The target is a cupin from Actinomycetota.

Target sequence: METRLIDIGREKFASEIWGRAPLLTRRAGTFADLFSVEAVDELISRRGLRTPFLRVAKDGTTLPDSSFTSPGGVGATISDQLDDTMLWRNLADGATLVLQALHRTWEPISQFGTALSDELGHPVQVNAYITPPRNQGFSHHYDVHDVFVVQIEGTKRWVIHEPVHPAPLRNQPWTDHRPAVARAATEPACIDTVLEPGDCLYLPRGWIHAAEARGEISIHLTVGIHTWTRHALAEHLTRAALAALGDDPGMRGALPMGIDDPNDEVTAVREHLIAAIANADVTSLFHRARREQARPAPLGPLAQFAAVHDLGPDTTVKLRSALYARLEGSHLVTRVGRVTVADDELPSVTRLLDGGSHPTKTLGTDLVERLLRAGILVPAEQ

Starting minibinder sequence: MSSDESELLANQILNLFIFYVFDYIGTPEEIEEVFELIDKNKDDLSPENREKLEKMKKEYKEKI

Computed backbone of the complex, before any changes:
Amino acid sequence: METRLIDIGREKFASEIWGRAPLLTRRAGTFADLFSVEAVDELISRRGLRTPFLRVAKDGTTLPDSSFTSPGGVGATISDQLDDTMLWRNLADGATLVLQALHRTWEPISQFGTALSDELGHPVQVNAYITPPRNQGFSHHYDVHDVFVVQIEGTKRWVIHEPVHPAPLRNQPWTDHRPAVARAATEPACIDTVLEPGDCLYLPRGWIHAAEARGEISIHLTVGIHTWTRHALAEHLTRAALAALGDDPGMRGALPMGIDDPNDEVTAVREHLIAAIANADVTSLFHRARREQARPAPLGPLAQFAAVHDLGPDTTVKLRSALYARLEGSHLVTRVGRVTVADDELPSVTRLLDGGSHPTKTLGTDLVERLLRAGILVPAEQ
Amino acid sequence: MSSDESELLANQILNLFIFYVFDYIGTPEEIEEVFELIDKNKDDLSPENREKLEKMKKEYKEKI
């Protein structure tokens, strides 16, 4: 983050900007290793991509899939492969191309998204917008996720206004506040700028924005951050408490026959619910929910097979990314499973959790083999 | 609502759907929230986008 997306240091970003204010970073870095014109052409022409991971929009409408897909030529089972000739015509006619979920389809973005998600502690989604010259811009709106806008190619104008509904939840889209958004858009912008390649714009959710194409093709990434909220913690806490009430025969009991005024019943239920909330283990609920939401880095099954069968003292290994691995007592708990760790193995597991690549001889062959078989360690690339 | 505003809404809902539902990352409650968002906003979506999202929702529900 600090060396690629922002120029104000991590601690200042966390305390002053995160969820609070936009941040424009000029020339935050070069992103040619991450994405490019060549990457767009590779994805469209050479990777066998299909819907829904590309959309085409023109004149404010999504074009039908038939306007940019054709049969894959391997029989009737592939009917929606991207057609680069049709996509060229759509782009030439002024349509915007949207590559969805690049964190799944483009390895440099997958690695970047995983590392960023680990650093932020919140999950990320990466899309790309390819906008032809002189495309009509988008109306003013806000998103329900935070975003880093990363300019890759060409330029695009961005206009930013303060929220009319700060920190919106996912079910509070801008259309709930459409008239207030429209009124705010008539006021002076707090940011009105042209993004150039290498520029990065952070927008917290709820910040009103519009973007406008200029006289050249524009490519930008949207690094969407689907933040955990205090409201989400409250939902998890309440659900755990409600489940605990279900174990109480008194709470399973029927309300009285003929009940019309539930006030005494509500008082008793409230007291039980408050007690159940006080007893819930919120920390464990949070870690479990985070682990379930994690998308582990892809496993290379053949590389894994070779690592186990050719395991020797000099074989280097590392923790598989995005497992949300932690020690909980004598257990290494991860997204993909849990493993009991002996007391004499704890120093080795701690070193693995601290990161980096390690020779097997420094960790112990039996431990390394068990963790490779569990898909928790992967061979380090040479 | 204008056609470009309707497209922006559809894009936001589709992004949430892909992230929480299609990738099976969301909790059951987060997934239902996305479905309710589709229902809440159905009159503001274009016919094409509404049909697409409703089909995706139906296919997910039948799968489970």

All structures and outcomes here reflect how a prediction model sees the interface, and none is a laboratory measurement.

The first mutant, E7H+L9N, alters helix 1 of the starting design, which serves as the reference. Binder Glu7 forms a salt bridge with target Arg55 and hydrogen-bonds to Thr62, while binder Leu9 rests against target Thr175. The mutant scores far below the reference. It cannot be placed reliably on the target, so its contacts are unknown; losing either the charge pair or the nonpolar contact could be responsible.

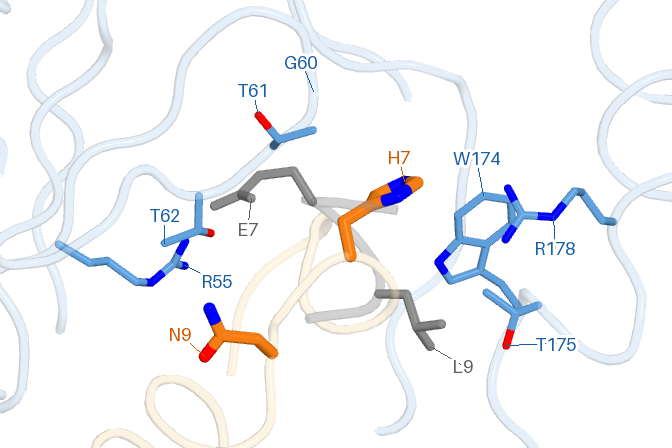
E7H+L9N near target Arg55, Thr62 and Thr175, with old side chains in gray, new ones in orange and target residues in blue. Each close-up shows one of several predicted models, with close polar atoms joined by dashes; the discussion ignores those that don't recur across predictions.

N15Q+E30F replaces helix 1 Asn15, which hydrogen-bonds to target Gln125 and Asn127, and helix 2 Glu30, which pairs with target Arg170. It comes out behind in the prediction. Gln15 only grazes the target, and Phe30 lies against Arg170 without offsetting its charge. Either loss of polar bonding may explain the decline.

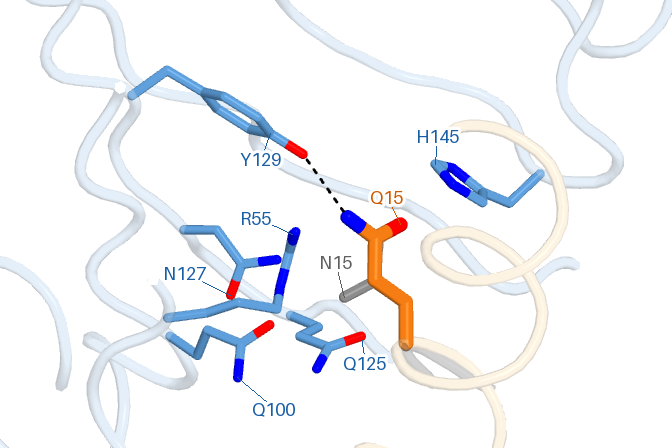
N15Q with target Arg55, Gln125, Asn127 and His145.

In F19L+E33I, the edits fall on helix 1 Phe19, which contacts target Pro123, Gln125 and His226, and helix 2 Glu33, another salt-bridge partner of target Arg170. The mutant scores about level with the reference. Leu19 no longer reaches Pro123, and Ile33 touches Arg170 without a charge, suggesting that neither the ring nor this salt bridge is essential. The reference stays unchanged.

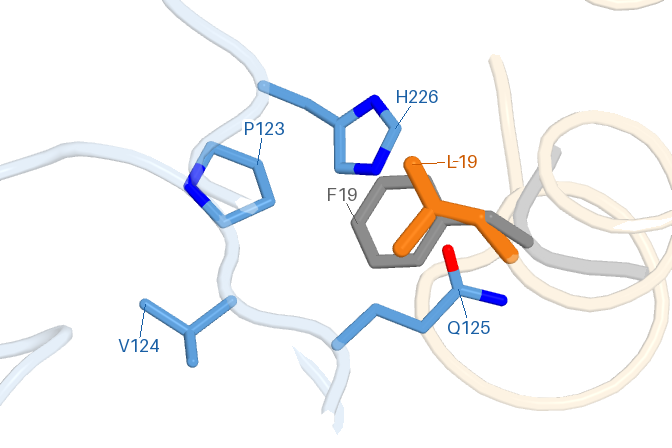
F19L beside target Pro123, Gln125 and His226.

Y20E+I25L changes helix 1 Tyr20, which hydrogen-bonds to target Arg170 and leans on His226, and the binder's loop residue Ile25, which meets target Gln293. The result is inferior by the score. Glu20 forms a salt bridge with Arg170 but lacks the ring's packing, while Leu25 moves to target Ala294 and Arg295. An added charge pair may be a poor substitute for aromatic surface, although the loop edit could also contribute.

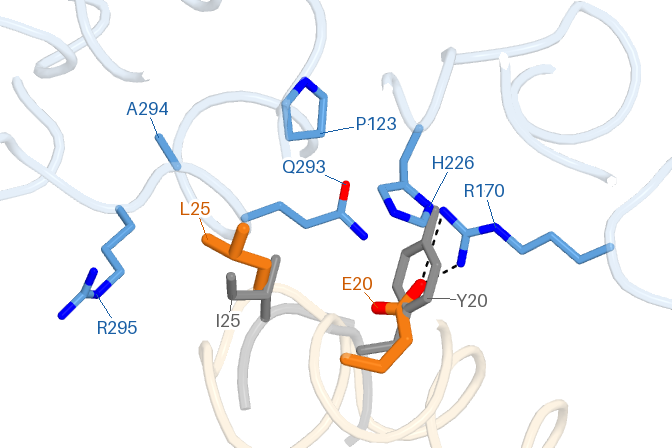
Y20E+I25L among target Arg170, His226, Gln293 and Arg295.

L14V+F22Y edits helix 1 where Leu14 touches target Arg55 and Phe22 sits against target Phe53. The prediction is essentially a tie, and neither edit is kept. Val14 still reaches Arg55, whereas Tyr22 makes only glancing contact. New contacts from binder Glu48 and Asn49 may offset the lost aromatic packing.

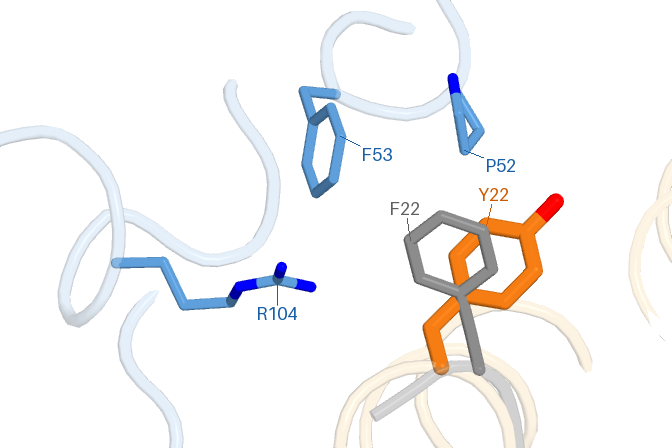
F22Y with target Pro52, Phe53 and Arg104.

N15G+E29S removes the side chain of binder Asn15, which bonds to target Asn127, and shortens helix 2 Glu29, the salt-bridge partner of target Arg239. This mutant comes out roughly even with the reference and is set aside. Both new residues have little contact with the target, so the original bonds appear dispensable. The earlier N15Q+E30F result therefore more likely reflects glutamine's extra length or the loss of Glu30.

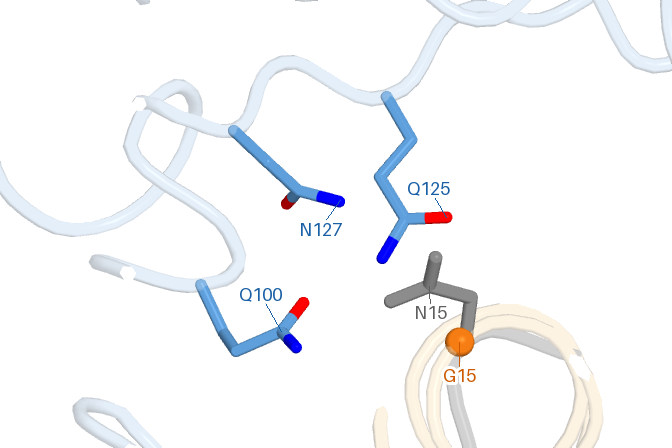
N15G near target Gln100, Gln125 and Asn127.

L9R+D23Y replaces binder Leu9, next to target Thr175, and helix 1 Asp23, which forms salt bridges with target Arg104 and Arg295. It falls far behind in the prediction, and no dependable bound arrangement emerges. Removing an acid from between arginines is plausibly costly, but so is putting a charge in place of Leu9.

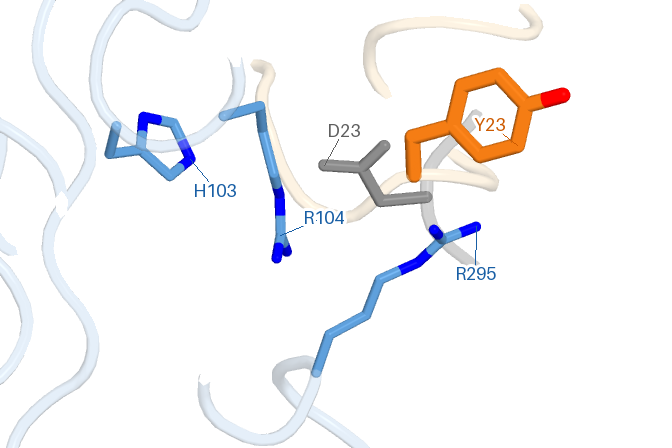
D23Y with target His103, Arg104 and Arg295.

E30N+K52I alters binder Glu30, paired with target Arg170, and helix 3 Lys52, which just brushes target Asp65. The mutant scores below the reference. Asn30 hydrogen-bonds to target Gln293 instead of Arg170, and Ile52 finds no lasting partner. Both this mutant and N15Q+E30F give up the Glu30 salt bridge, which points to it as a shared cause.

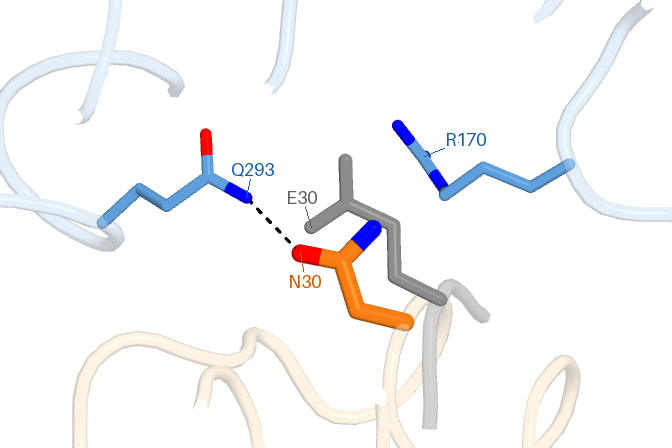
E30N with target Arg170 and Gln293.

M1P+I25H changes the binder's N-terminal Met1, lying against target Thr175 and Arg178, and its Ile25, beside target Gln293. By the score it is on par with the reference, which is retained. Pro1 loses most of the terminal contact, while His25 adds a main-chain hydrogen bond to Gln293. These effects may be small or may cancel.

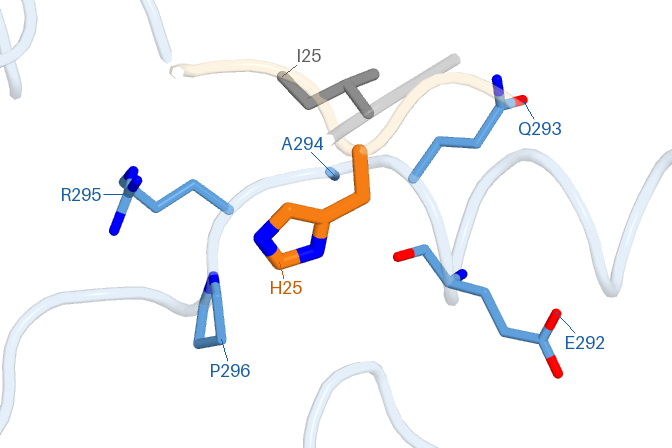
I25H alongside target Gln293, Ala294 and Arg295.

N11S+I25M shortens helix 1 Asn11, which touches and hydrogen-bonds to target Arg55, and again replaces Ile25 next to target Gln293. It comes out ahead in the prediction and becomes the reference. Ser11 keeps the hydrogen bond with less bulk, and Met25 spans target Gln293 and Arg295. Serine's compactness or methionine's flexible reach may improve the fit, but neither is tested alone.

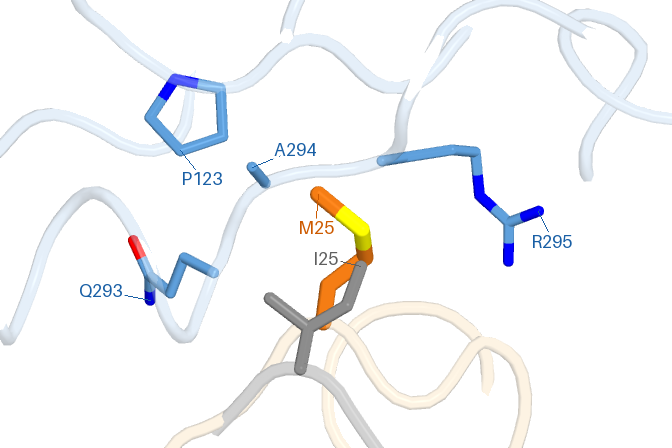
I25M with target Pro123, Gln293 and Arg295.

L8N+K52Y is made on this new reference, where helix 1 Leu8 lies against target His141 and Trp174, and binder Lys52 forms a salt bridge with target Asp65. The mutant is superior by the score, and both edits are carried forward. Asn8 preserves the ring contacts and adds hydrogen bonds to target Ser139. Tyr52 hydrogen-bonds to Asp65 and covers target Thr62 and Leu63. Each combines packing with polar bonding, so either could account for the gain.

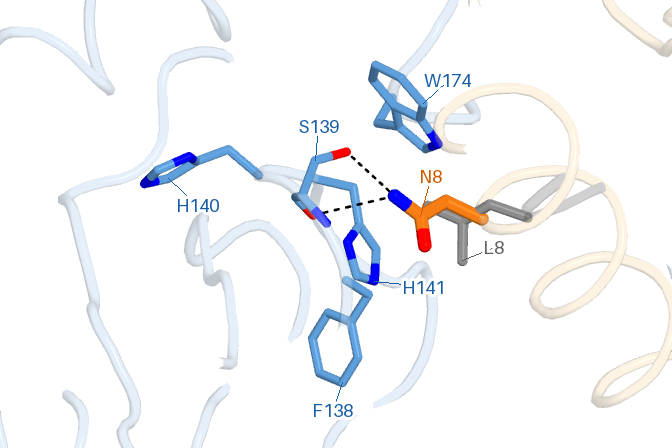
L8N among target Ser139, His141 and Trp174.

L9F+L16D replaces helix 1 leucines, Leu9 at target Thr175 and Leu16 at target Val144 and Arg170. It scores far below the reference. Phe9 extends to target Pro173, but Asp16 scarcely meets its neighbors, and binder Ser11 loses a hydrogen bond to target Tyr129. A short acid probably suits the nonpolar Val144 poorly, though the bulk of Phe9 may also matter.

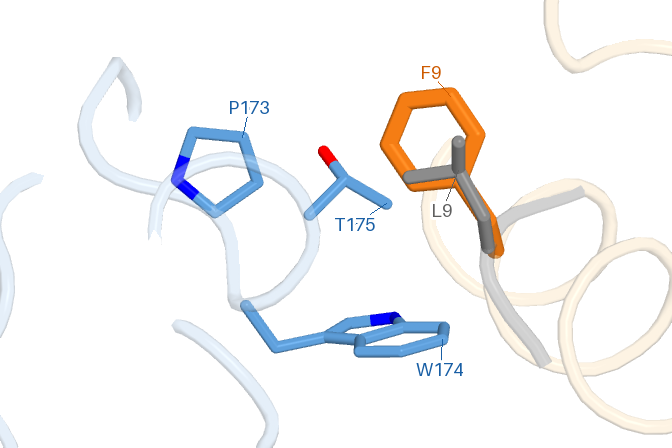
L9F beside target Pro173, Trp174 and Thr175.

In I18H+K40R, the original helix 1 Ile18 contacts target Pro52 and Gln100, and helix 2 Lys40 hydrogen-bonds to the backbone of target Asn171. The mutant is far inferior by the score. His18 bonds to Gln100 but leaves Pro52, while Arg40 keeps the backbone bond and adds a salt bridge to target Asp176. Lost nonpolar packing may contribute, but the contacts do not explain so large a drop.

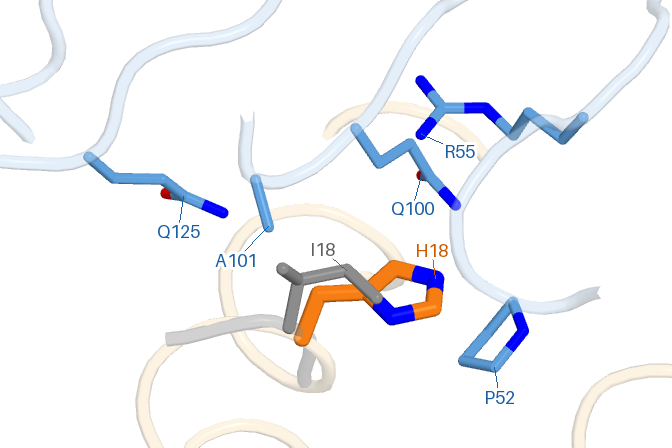
I18H near target Pro52, Arg55 and Gln100.

L9D+F22Y changes binder Leu9, against target Thr175, and binder Phe22, now among target Pro52, Phe53 and Arg104. It comes out far behind the reference. The binder shifts on the target, Asp9 is left with only faint contact, and Tyr22 retains just Pro52. Because F22Y is tolerated alongside L14V in the starting design, the acid at position 9 is the likelier cause.

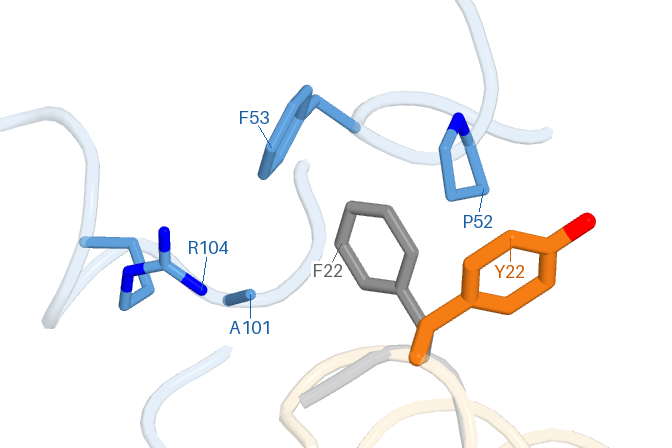
F22Y among target Pro52, Phe53, Ala101 and Arg104.

The best design overall carries L8N+N11S+I25M+K52Y. It scores far above the start, and its interface is predicted with confidence.

Final sequence: MSSDESENLASQILNLFIFYVFDYMGTPEEIEEVFELIDKNKDDLSPENREYLEKMKKEYKEKI

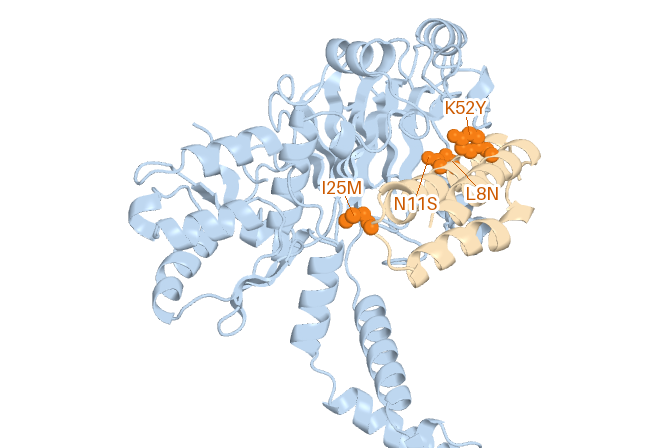
The final complex, with the target in pale blue, the binder in pale orange and the side chains of L8N+N11S+I25M+K52Y as orange spheres.

Against this target, the predictions favor an interface carried by binder helix 1, with aliphatic side chains at Leu9, Leu16 and Ile18 and an aromatic one at Tyr20. They also favor acids at binder Asp23, facing target Arg104 and Arg295, and at binder Glu30, facing target Arg170. The preferred additions to the binder are small hydrogen-bonding residues at positions 8 and 11, methionine at 25 and tyrosine at 52. Since every mutant pairs edits, each of these assignments is an inference.

Binder positions 1, 14, 19, 29 and 33 appear more permissive, and position 15 accepts glycine. The predictions argue against replacing Leu9, putting polar or charged residues at 16 or 18, and removing the acids at 23 or 30. They also give no support to trading existing packing for an extra salt bridge.